Client: My target is a DUF1831 domain-containing protein from Fructilactobacillus. What is its site like?

Target sequence: MAFVDQVHLDGDTATYRVNPAVKKYTLSDLNFKKTKLGNYELTQSLNPMNAKANVQLKLSISADLHQLKLAILTGSGLKTVDIFKGDQFAEEREQYQFLMQNLIIRQVLTKN

Starting minibinder: HETAAQRRRRMRRLQRMYLRMFQALGEHREGRRRLIALFDAVMRIHNKTPLSDAGFEALAAAFTAGFEEIYRAAQQ

Computed backbone of the complex, before any changes:
């Protein structure tokens, strides 16, 4: 999966971009981890109260802070999960919205 | 005590409190770091075991009190 200027997950209502005002210290404060290539990566469970759910969000921001990758994956990280289909993912959708809202409030992302 | 639906509603309440607190701290970096740590601790307690109504209200009150200290320190 390649870095892009904006991301829209199939089934989501929103498109996201890195906020031009983003600061590296904000990424650290929000528990992004810096990779060997200098990119910033956040991995977060979308169902923290159910360990068996095994659905996680992975968000990468490029080292130059202009591009991103966003994926919702199984716990193994090998397959994408479409949380926008089916009643079984209602909790994951709510946690996804909370996380994205937090990233917007903290000026990491903007929403179209 | 706590049903699955009740746990989800309580989690959302704690999350909404967190978002408002985060906004209130604005760009105060140290306060934001402390709030993130406080919220993580609160969520660990909430997620670990079911809570009675009184237990949850005590947790919510402790979250508020912890934030008030963070906010007070941030004004200095």
């Amino acid at each position: 999966m390649a870095f892009v200027d904006q991301v829209h997950l199939d089934g989501d209502t929103a498109t996201y971009r890195v906020n031009p005002a983003v600061k590296k210290y904000t990424l650290s404060d929000l528990n992004f981890k810096k990779t060997k290539l200098g990119n910033y990566e956040l991995t977060q469970s979308l169902n923290p109260m159910n360990a068996k759910a095994n659905v996680q969000l992975k968000l990468s921001i490029s080292a130059d802070l202009h591009q991103l990758k966003l994926a919702i994956l199984t716990g193994s990280g090998l397959k994408t999960v479409d949380i926008f289909k089916g009643d079984q993912f209602a909790e994951e959708r709510e946690q996804y919205q909370f996380l994205m809202q937090n990233l917007i409030i903290r000026q990491v992302l903007t929403k179209n | 005590h706590e049903t699955a639906a009740q746990r989800r509603r309580r989690m959302r309440r704690l999350q909404r409190m967190y978002l408002r607190m985060f906004q209130a701290l604005g760009e105060h970096r140290e306060g934001r770091r402390r709030l993130i740590a406080l919220f993580d601790a609160v969520m660990r307690i909430h997620n670990k075991t079911p809570l009675s109504d009184a237990g949850f209200e005590a947790l919510a009150a402790a979250f508020t009190a912890g934030f008030e200290e963070i906010y007070r320190a941030a004004q200095q």

Consultant: The target's helices present a nonpolar patch at F98 and I105, along with polar Q95 and N102, acidic D29, E91 and E94, and basic R106. A loop adds P48 and M49. All structures and outcomes here come from comparing computed models, not from measurement.

Client: Binder Q15 hydrogen-bonds to target Q95 and lies against F98, while binder G26 has no steady contact. Is binding impaired by Q15->N/G26->Q?

Consultant: Yes, predicted binding is impaired, so the start remains the parent, our best design so far. The mutant cannot be placed reliably. Shorter asparagine may not reach target Q95, but either change could be responsible.

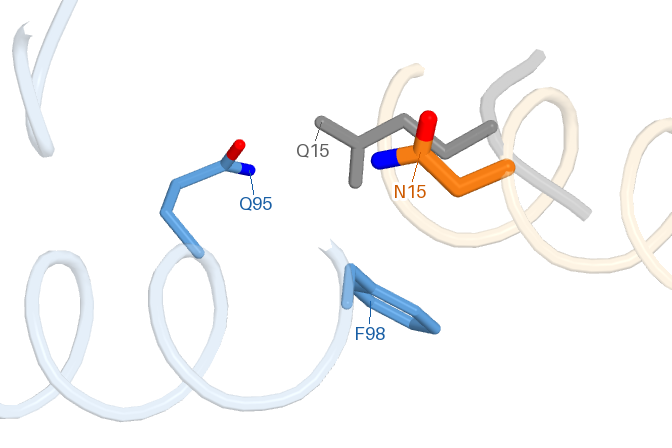
Q15->N beside target Q95 and F98, with the old side chain gray, the new one orange and target residues blue. Dashes in these pictures mark polar contacts in a single prediction; a bond that most other predictions lack is treated as absent in the text.

Client: Binder N47 only grazes target M49. Would N47->L be preferred over the parent?

Consultant: No, neither is predicted to bind better. Leucine settles against target M49, but that contact brings no evident gain here.

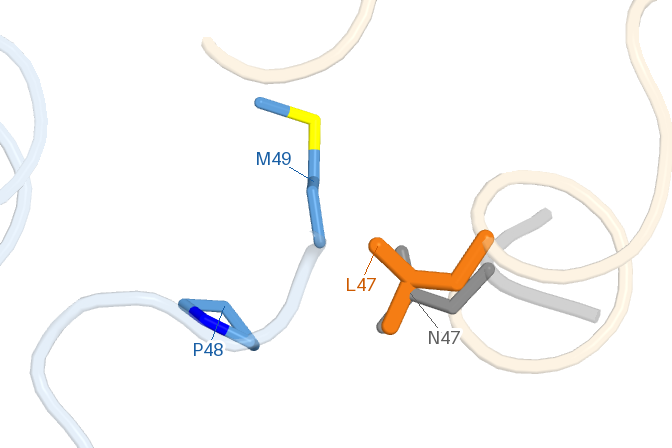
N47->L beside target P48 and M49.

Client: Binder R8 rests on target E91, and binder R32 sits near the similarly charged target R106. Does R8->E/R32->Y bind more tightly?

Consultant: No, predicted binding is essentially unchanged. The mutant's placement is uncertain, so contacts cannot explain why.

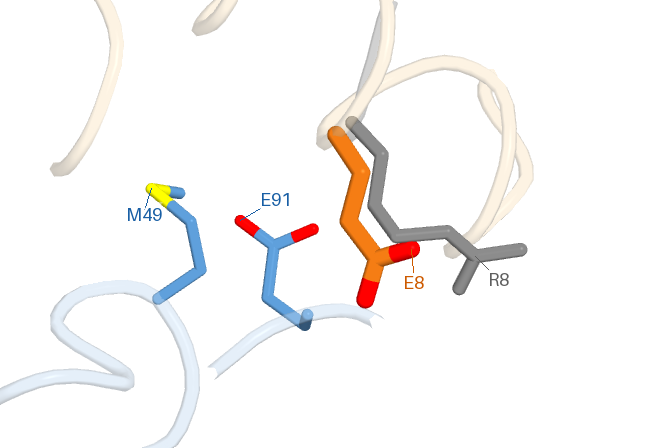
R8->E beside target M49 and E91.

Client: Binder M11 touches target M49 and Q95. Is binding impaired by M11->K/N47->L, which also replaces the asparagine grazing M49?

Consultant: No, it is predicted to be preserved, though no dependable arrangement emerges to show where the lysine goes. The parent stays.

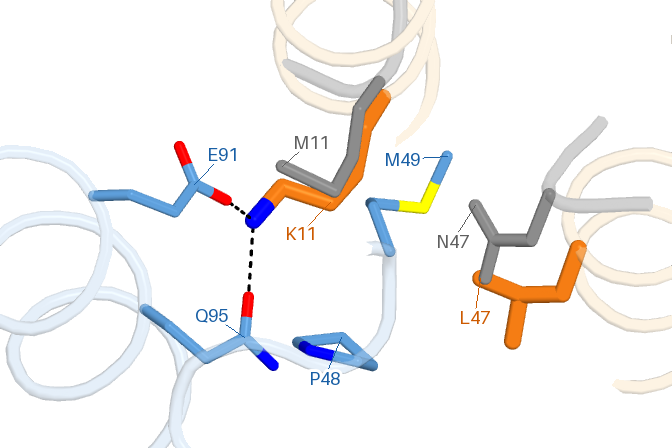
M11->K/N47->L beside target P48, M49, E91 and Q95.

Client: Would N47->Y, putting a ring at that faint contact with target M49, be preferred?

Consultant: No, the models favor neither. Tyrosine lies against target P48 and M49, so covering this loop seems insufficient by itself.

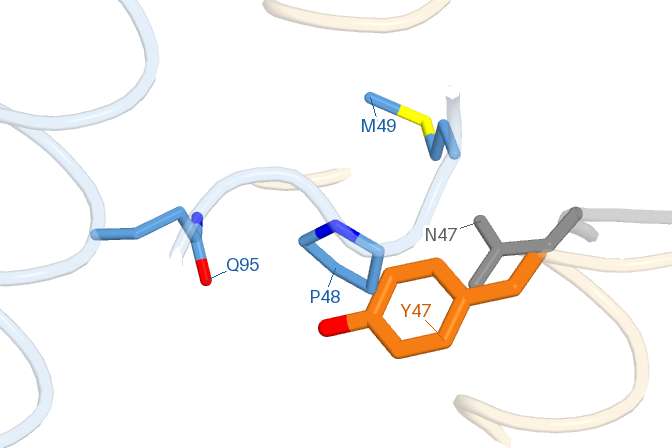
N47->Y beside target P48, M49 and Q95.

Client: Binder I36 and N47 just brush target D29 and M49, respectively. Does I36->D/N47->L bind more tightly?

Consultant: Yes, it is predicted to bind far more tightly and becomes the parent. In the binder's second helix, D36 forms a salt bridge with target R106, and L47 meets target P48 and M49. Binder Y18 also gains a hydrogen bond to R106. Since leucine alone makes little difference, the new charge pair probably drives the gain, though leucine may help in its company.

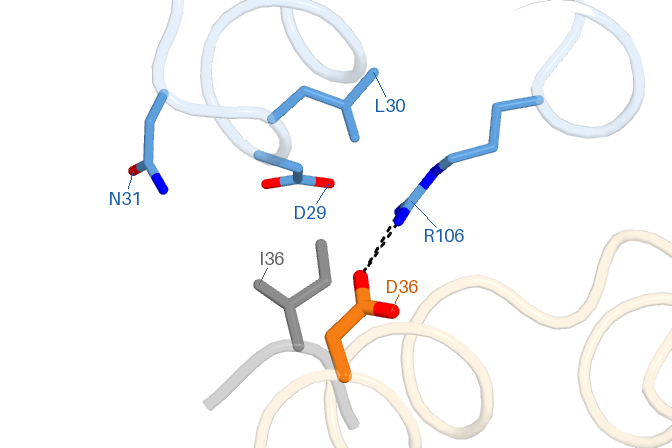
I36->D beside target D29, L30, N31 and R106.

Client: Binder L19 nestles among target F98, Q101, N102 and I105, and binder L47 covers target P48 and M49. Is binding impaired by L19->V/L47->F?

Consultant: Yes, severely in the prediction, which yields no trustworthy placement. Valine may be too short for the helical patch, or phenylalanine may fit the loop poorly. The earlier tolerance of tyrosine at binder position 47 points tentatively to valine.

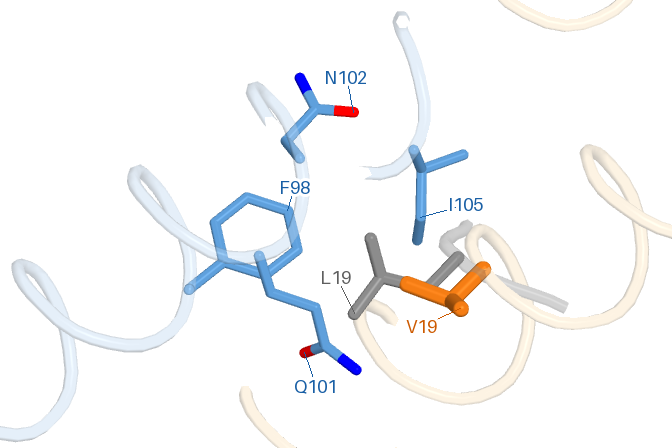
L19->V beside target F98, Q101, N102 and I105.

Client: Binder M11 now rests on target P48 and M49, while binder D36 pairs with target R106. Would M11->F/D36->E be preferred?

Consultant: No, the parent is expected to bind far better, and the mutant's position is unresolved. A rigid ring could crowd the loop, or the longer acid could misalign the salt bridge. The two effects cannot be separated.

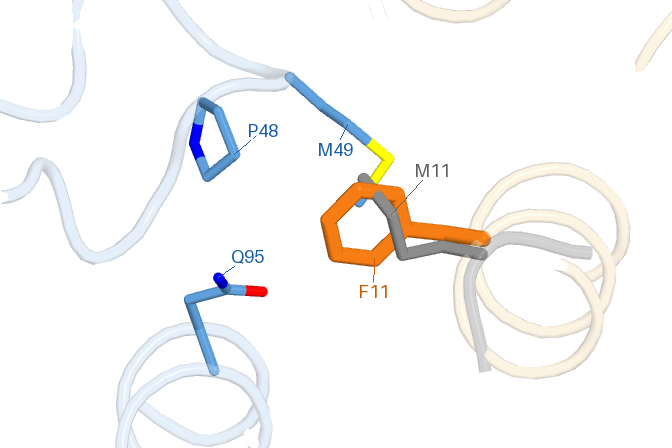
M11->F beside target P48, M49 and Q95.

Client: Does M11->V alone, at that contact with target P48 and M49, bind more tightly?

Consultant: No, computed binding is far weaker. Valine keeps target M49 but loses P48, suggesting that this parent needs methionine's reach. Lysine, tolerated earlier in a different background, is also long and flexible.

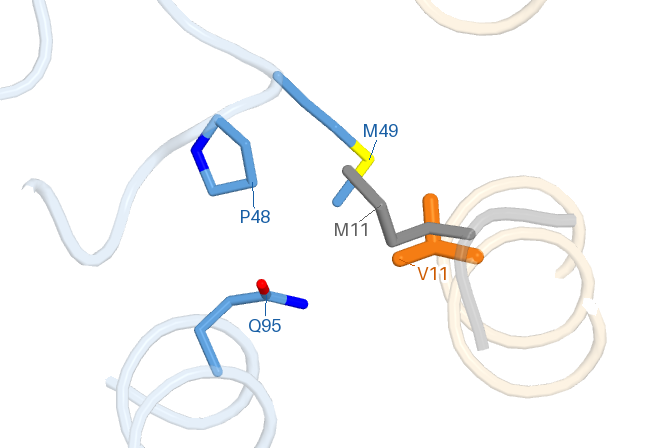
M11->V beside target P48, M49 and Q95.

Client: Binder F39 leans on target F98, and binder L47 on target P48 and M49. Is binding impaired by F39->Y/L47->T?

Consultant: Yes, predicted binding falls sharply. Tyrosine hardly reaches target F98, and threonine keeps only M49, which binder H46 now touches too. Poorer nonpolar packing at either spot could explain the loss.

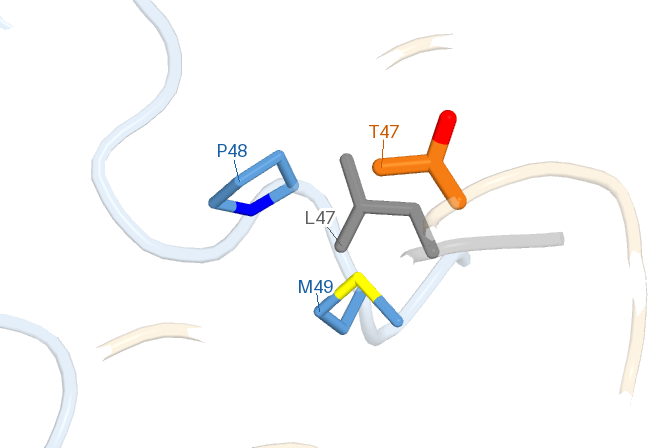
L47->T beside target P48 and M49.

Client: Binder A4 has no steady partner, whereas binder F22 lies against target I105 and R106. Would A4->Y/F22->A be preferred?

Consultant: Yes, it is modelled to bind far better and becomes the parent. Y4, early in the binder's first helix, touches target M49 and hydrogen-bonds to E91, while the alanine only skims I105. Binder Y18 gains packing against target N102 but loses its hydrogen bond to R106, and binder R32 now presses against that arginine. Tyrosine plausibly extends the interface, although removing the phenylalanine's bulk may also help.

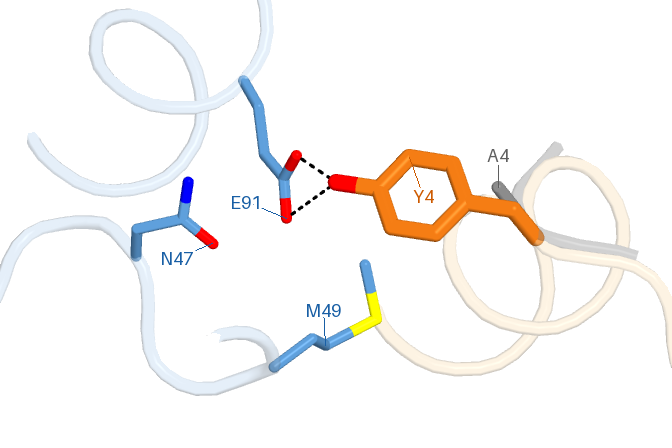
A4->Y beside target N47, M49 and E91.

Client: So binder R32 lies against target R106, positive beside positive. Does R32->L bind more tightly?

Consultant: Yes, predicted binding is tighter, and this mutant is the new parent. Leucine keeps the contact with target R106, binder Y18 regains its hydrogen bond there, and binder E27 meets target Q107. Leucine probably removes repulsion while still supporting the nonpolar stem of the target's arginine.

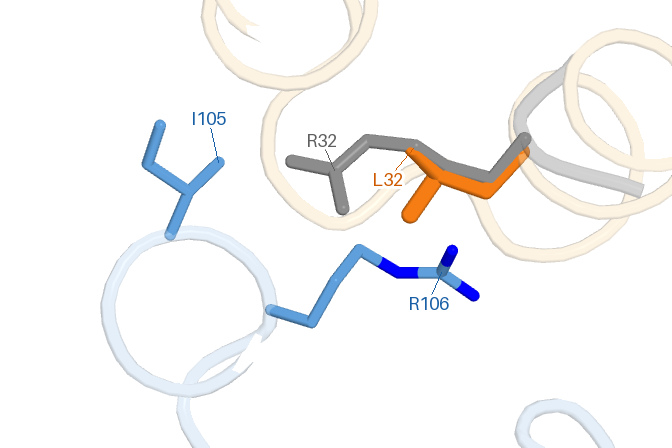
R32->L beside target I105 and R106.

Client: Binder Y4 touches target M49 and hydrogen-bonds to E91, while binder A22 skims target I105 and R106. Is binding impaired by Y4->M/A22->W?

Consultant: Yes, heavily, according to the models. Methionine finds no steady contact. Tryptophan lies against target I105 and R106, and binder R12 against target E94, but binder R8 loses its salt bridge to E94 and binder Y18 loses hold of target N102. Losing tyrosine may loosen one end of the helix, while tryptophan's bulk may shift the other.

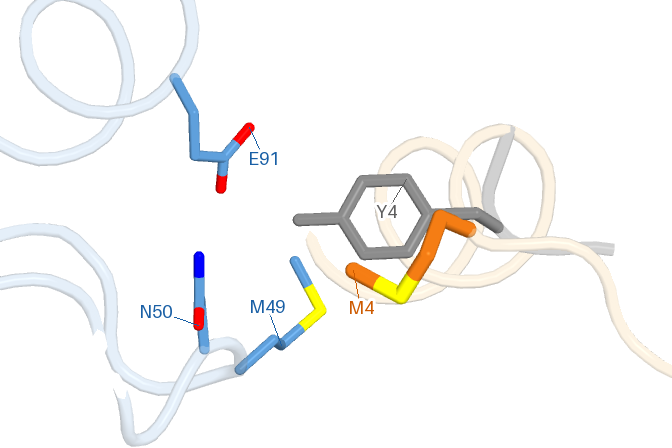
Y4->M beside target M49, N50 and E91.

Client: Binder Q23 grazes target I105, and binder R29 rests on target Y25 and forms a salt bridge with target D29. Would Q23->S/R29->Q be preferred?

Consultant: No, the parent is predicted to bind better. Serine still grazes I105 and glutamine keeps Y25, but the salt bridge disappears, and binder Y4 and R8 lose contact with target E91. The missing charge pair is a likely cause, though it is not isolated.

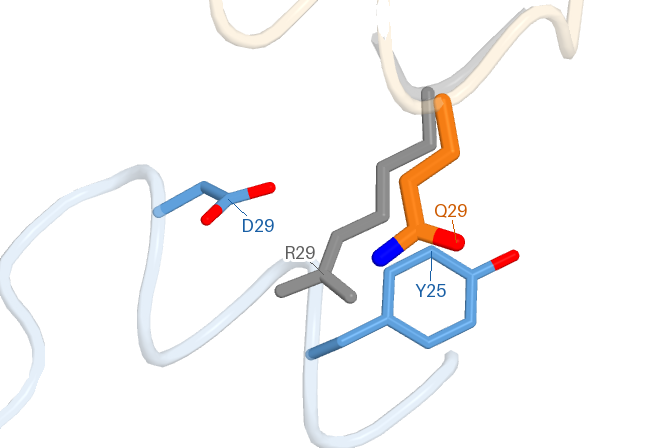
R29->Q beside target Y25 and D29.

Client: Binder R7 lies along target M49. Does R7->M bind more tightly?

Consultant: No, computed binding is essentially unchanged. Methionine makes the same contact, which suggests that it depends on a long side chain more than on charge.

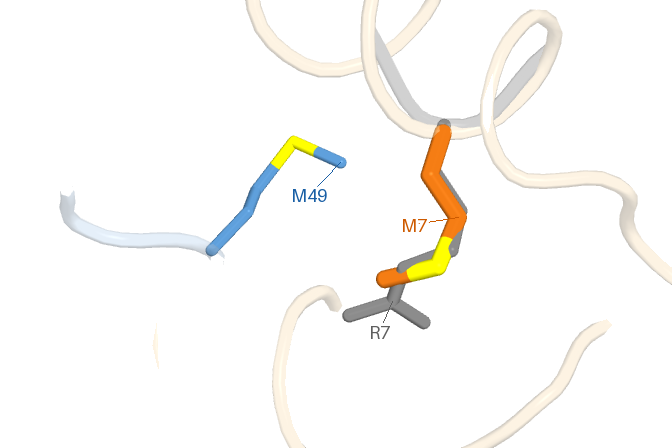
R7->M beside target M49.

Client: Binder R8 touches target M49 and E91 and pairs with E94, while binder F39 meets target F98. Is binding impaired by R8->Y/F39->R?

Consultant: No, it is preserved in the prediction, and the parent stays. Tyrosine lies against target M49, E91 and E94 and hydrogen-bonds to E94 and Q95. The new arginine has no stable partner, binder Y18 loses its hydrogen bond to target N102, and binder L47 leaves target P48. Gains and losses may cancel.

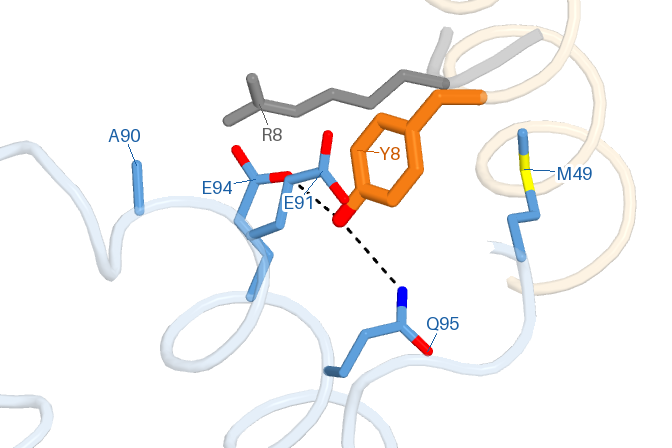
R8->Y beside target M49, A90, E91, E94 and Q95.

Client: Would R8->M/A22->E be preferred? It replaces that same partner of target E94, plus the alanine skimming target I105 and R106.

Consultant: No, the parent's predicted binding is far better. With no reliable placement for the mutant, the cause is open. Methionine cannot form the salt bridge, and glutamate may sit poorly beside the target's nonpolar I105.

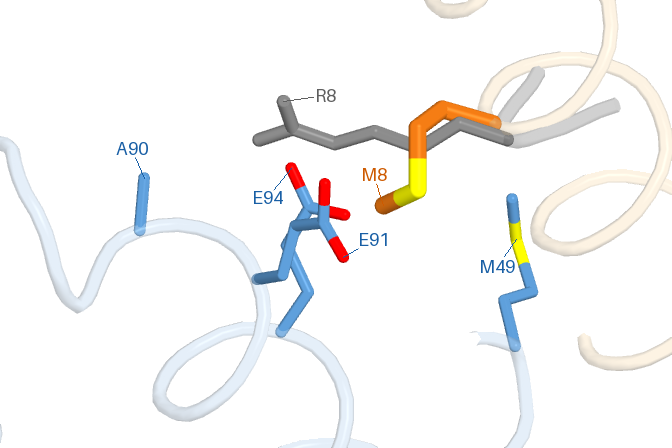
R8->M laid onto the parent's pose, beside target M49, A90, E91 and E94.

Client: Does R7->K, at the arginine lying along target M49, bind more tightly?

Consultant: No, modelled binding is about the same, so the change is not kept. Lysine retains target M49, and binder R12 gains packing against target E94. As with methionine, a long flexible chain seems sufficient.

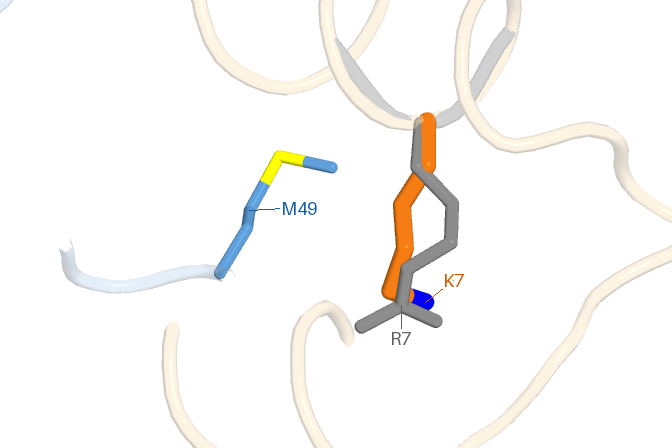
R7->K beside target M49.

Client: Which design comes out best overall?

Consultant: The one carrying A4->Y/F22->A/R32->L/I36->D/N47->L. It is predicted to bind far better than the start, with a confidently modelled interface.

Its sequence: HETYAQRRRRMRRLQRMYLRMAQALGEHREGLRRLDALFDAVMRIHLKTPLSDAGFEALAAAFTAGFEEIYRAAQQ

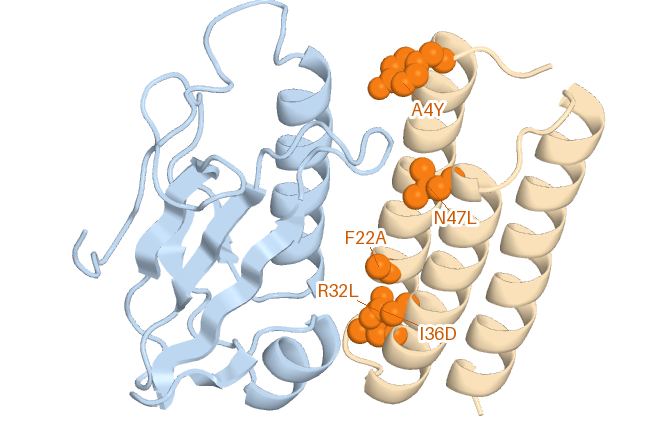
The whole final complex, with the target pale blue, the binder pale orange and side chains that differ from the start as orange spheres.

Client: What does this target want from a binder?

Consultant: Around target R106, the predictions favor aspartate at binder position 36, uncharged leucine at 32, and tyrosine at 18, which hydrogen-bonds to both target R106 and N102. The patch around target F98 is covered by nonpolar binder L19 and F39, with binder Q15 reaching target Q95. At the target's P48 and M49 loop, the models favor long, flexible methionine at binder position 11, accompanied by leucine at 47 and a tyrosine at 4 that also bonds to target E91.

Charge pairs complete the picture: binder R8 and R12 face target E94, and binder R29 and R33 face target D29. Binder position 7 accepts arginine, lysine or methionine.

The predictions argue against arginine at binder position 32 and a short branched residue at 11. Less firmly, because the evidence comes from paired changes, they discourage shortening binder Q15 or L19, lengthening D36, removing the ring at 4 or the charge at 29, making 39 and 47 more polar together, and putting bulk or an acid at 22.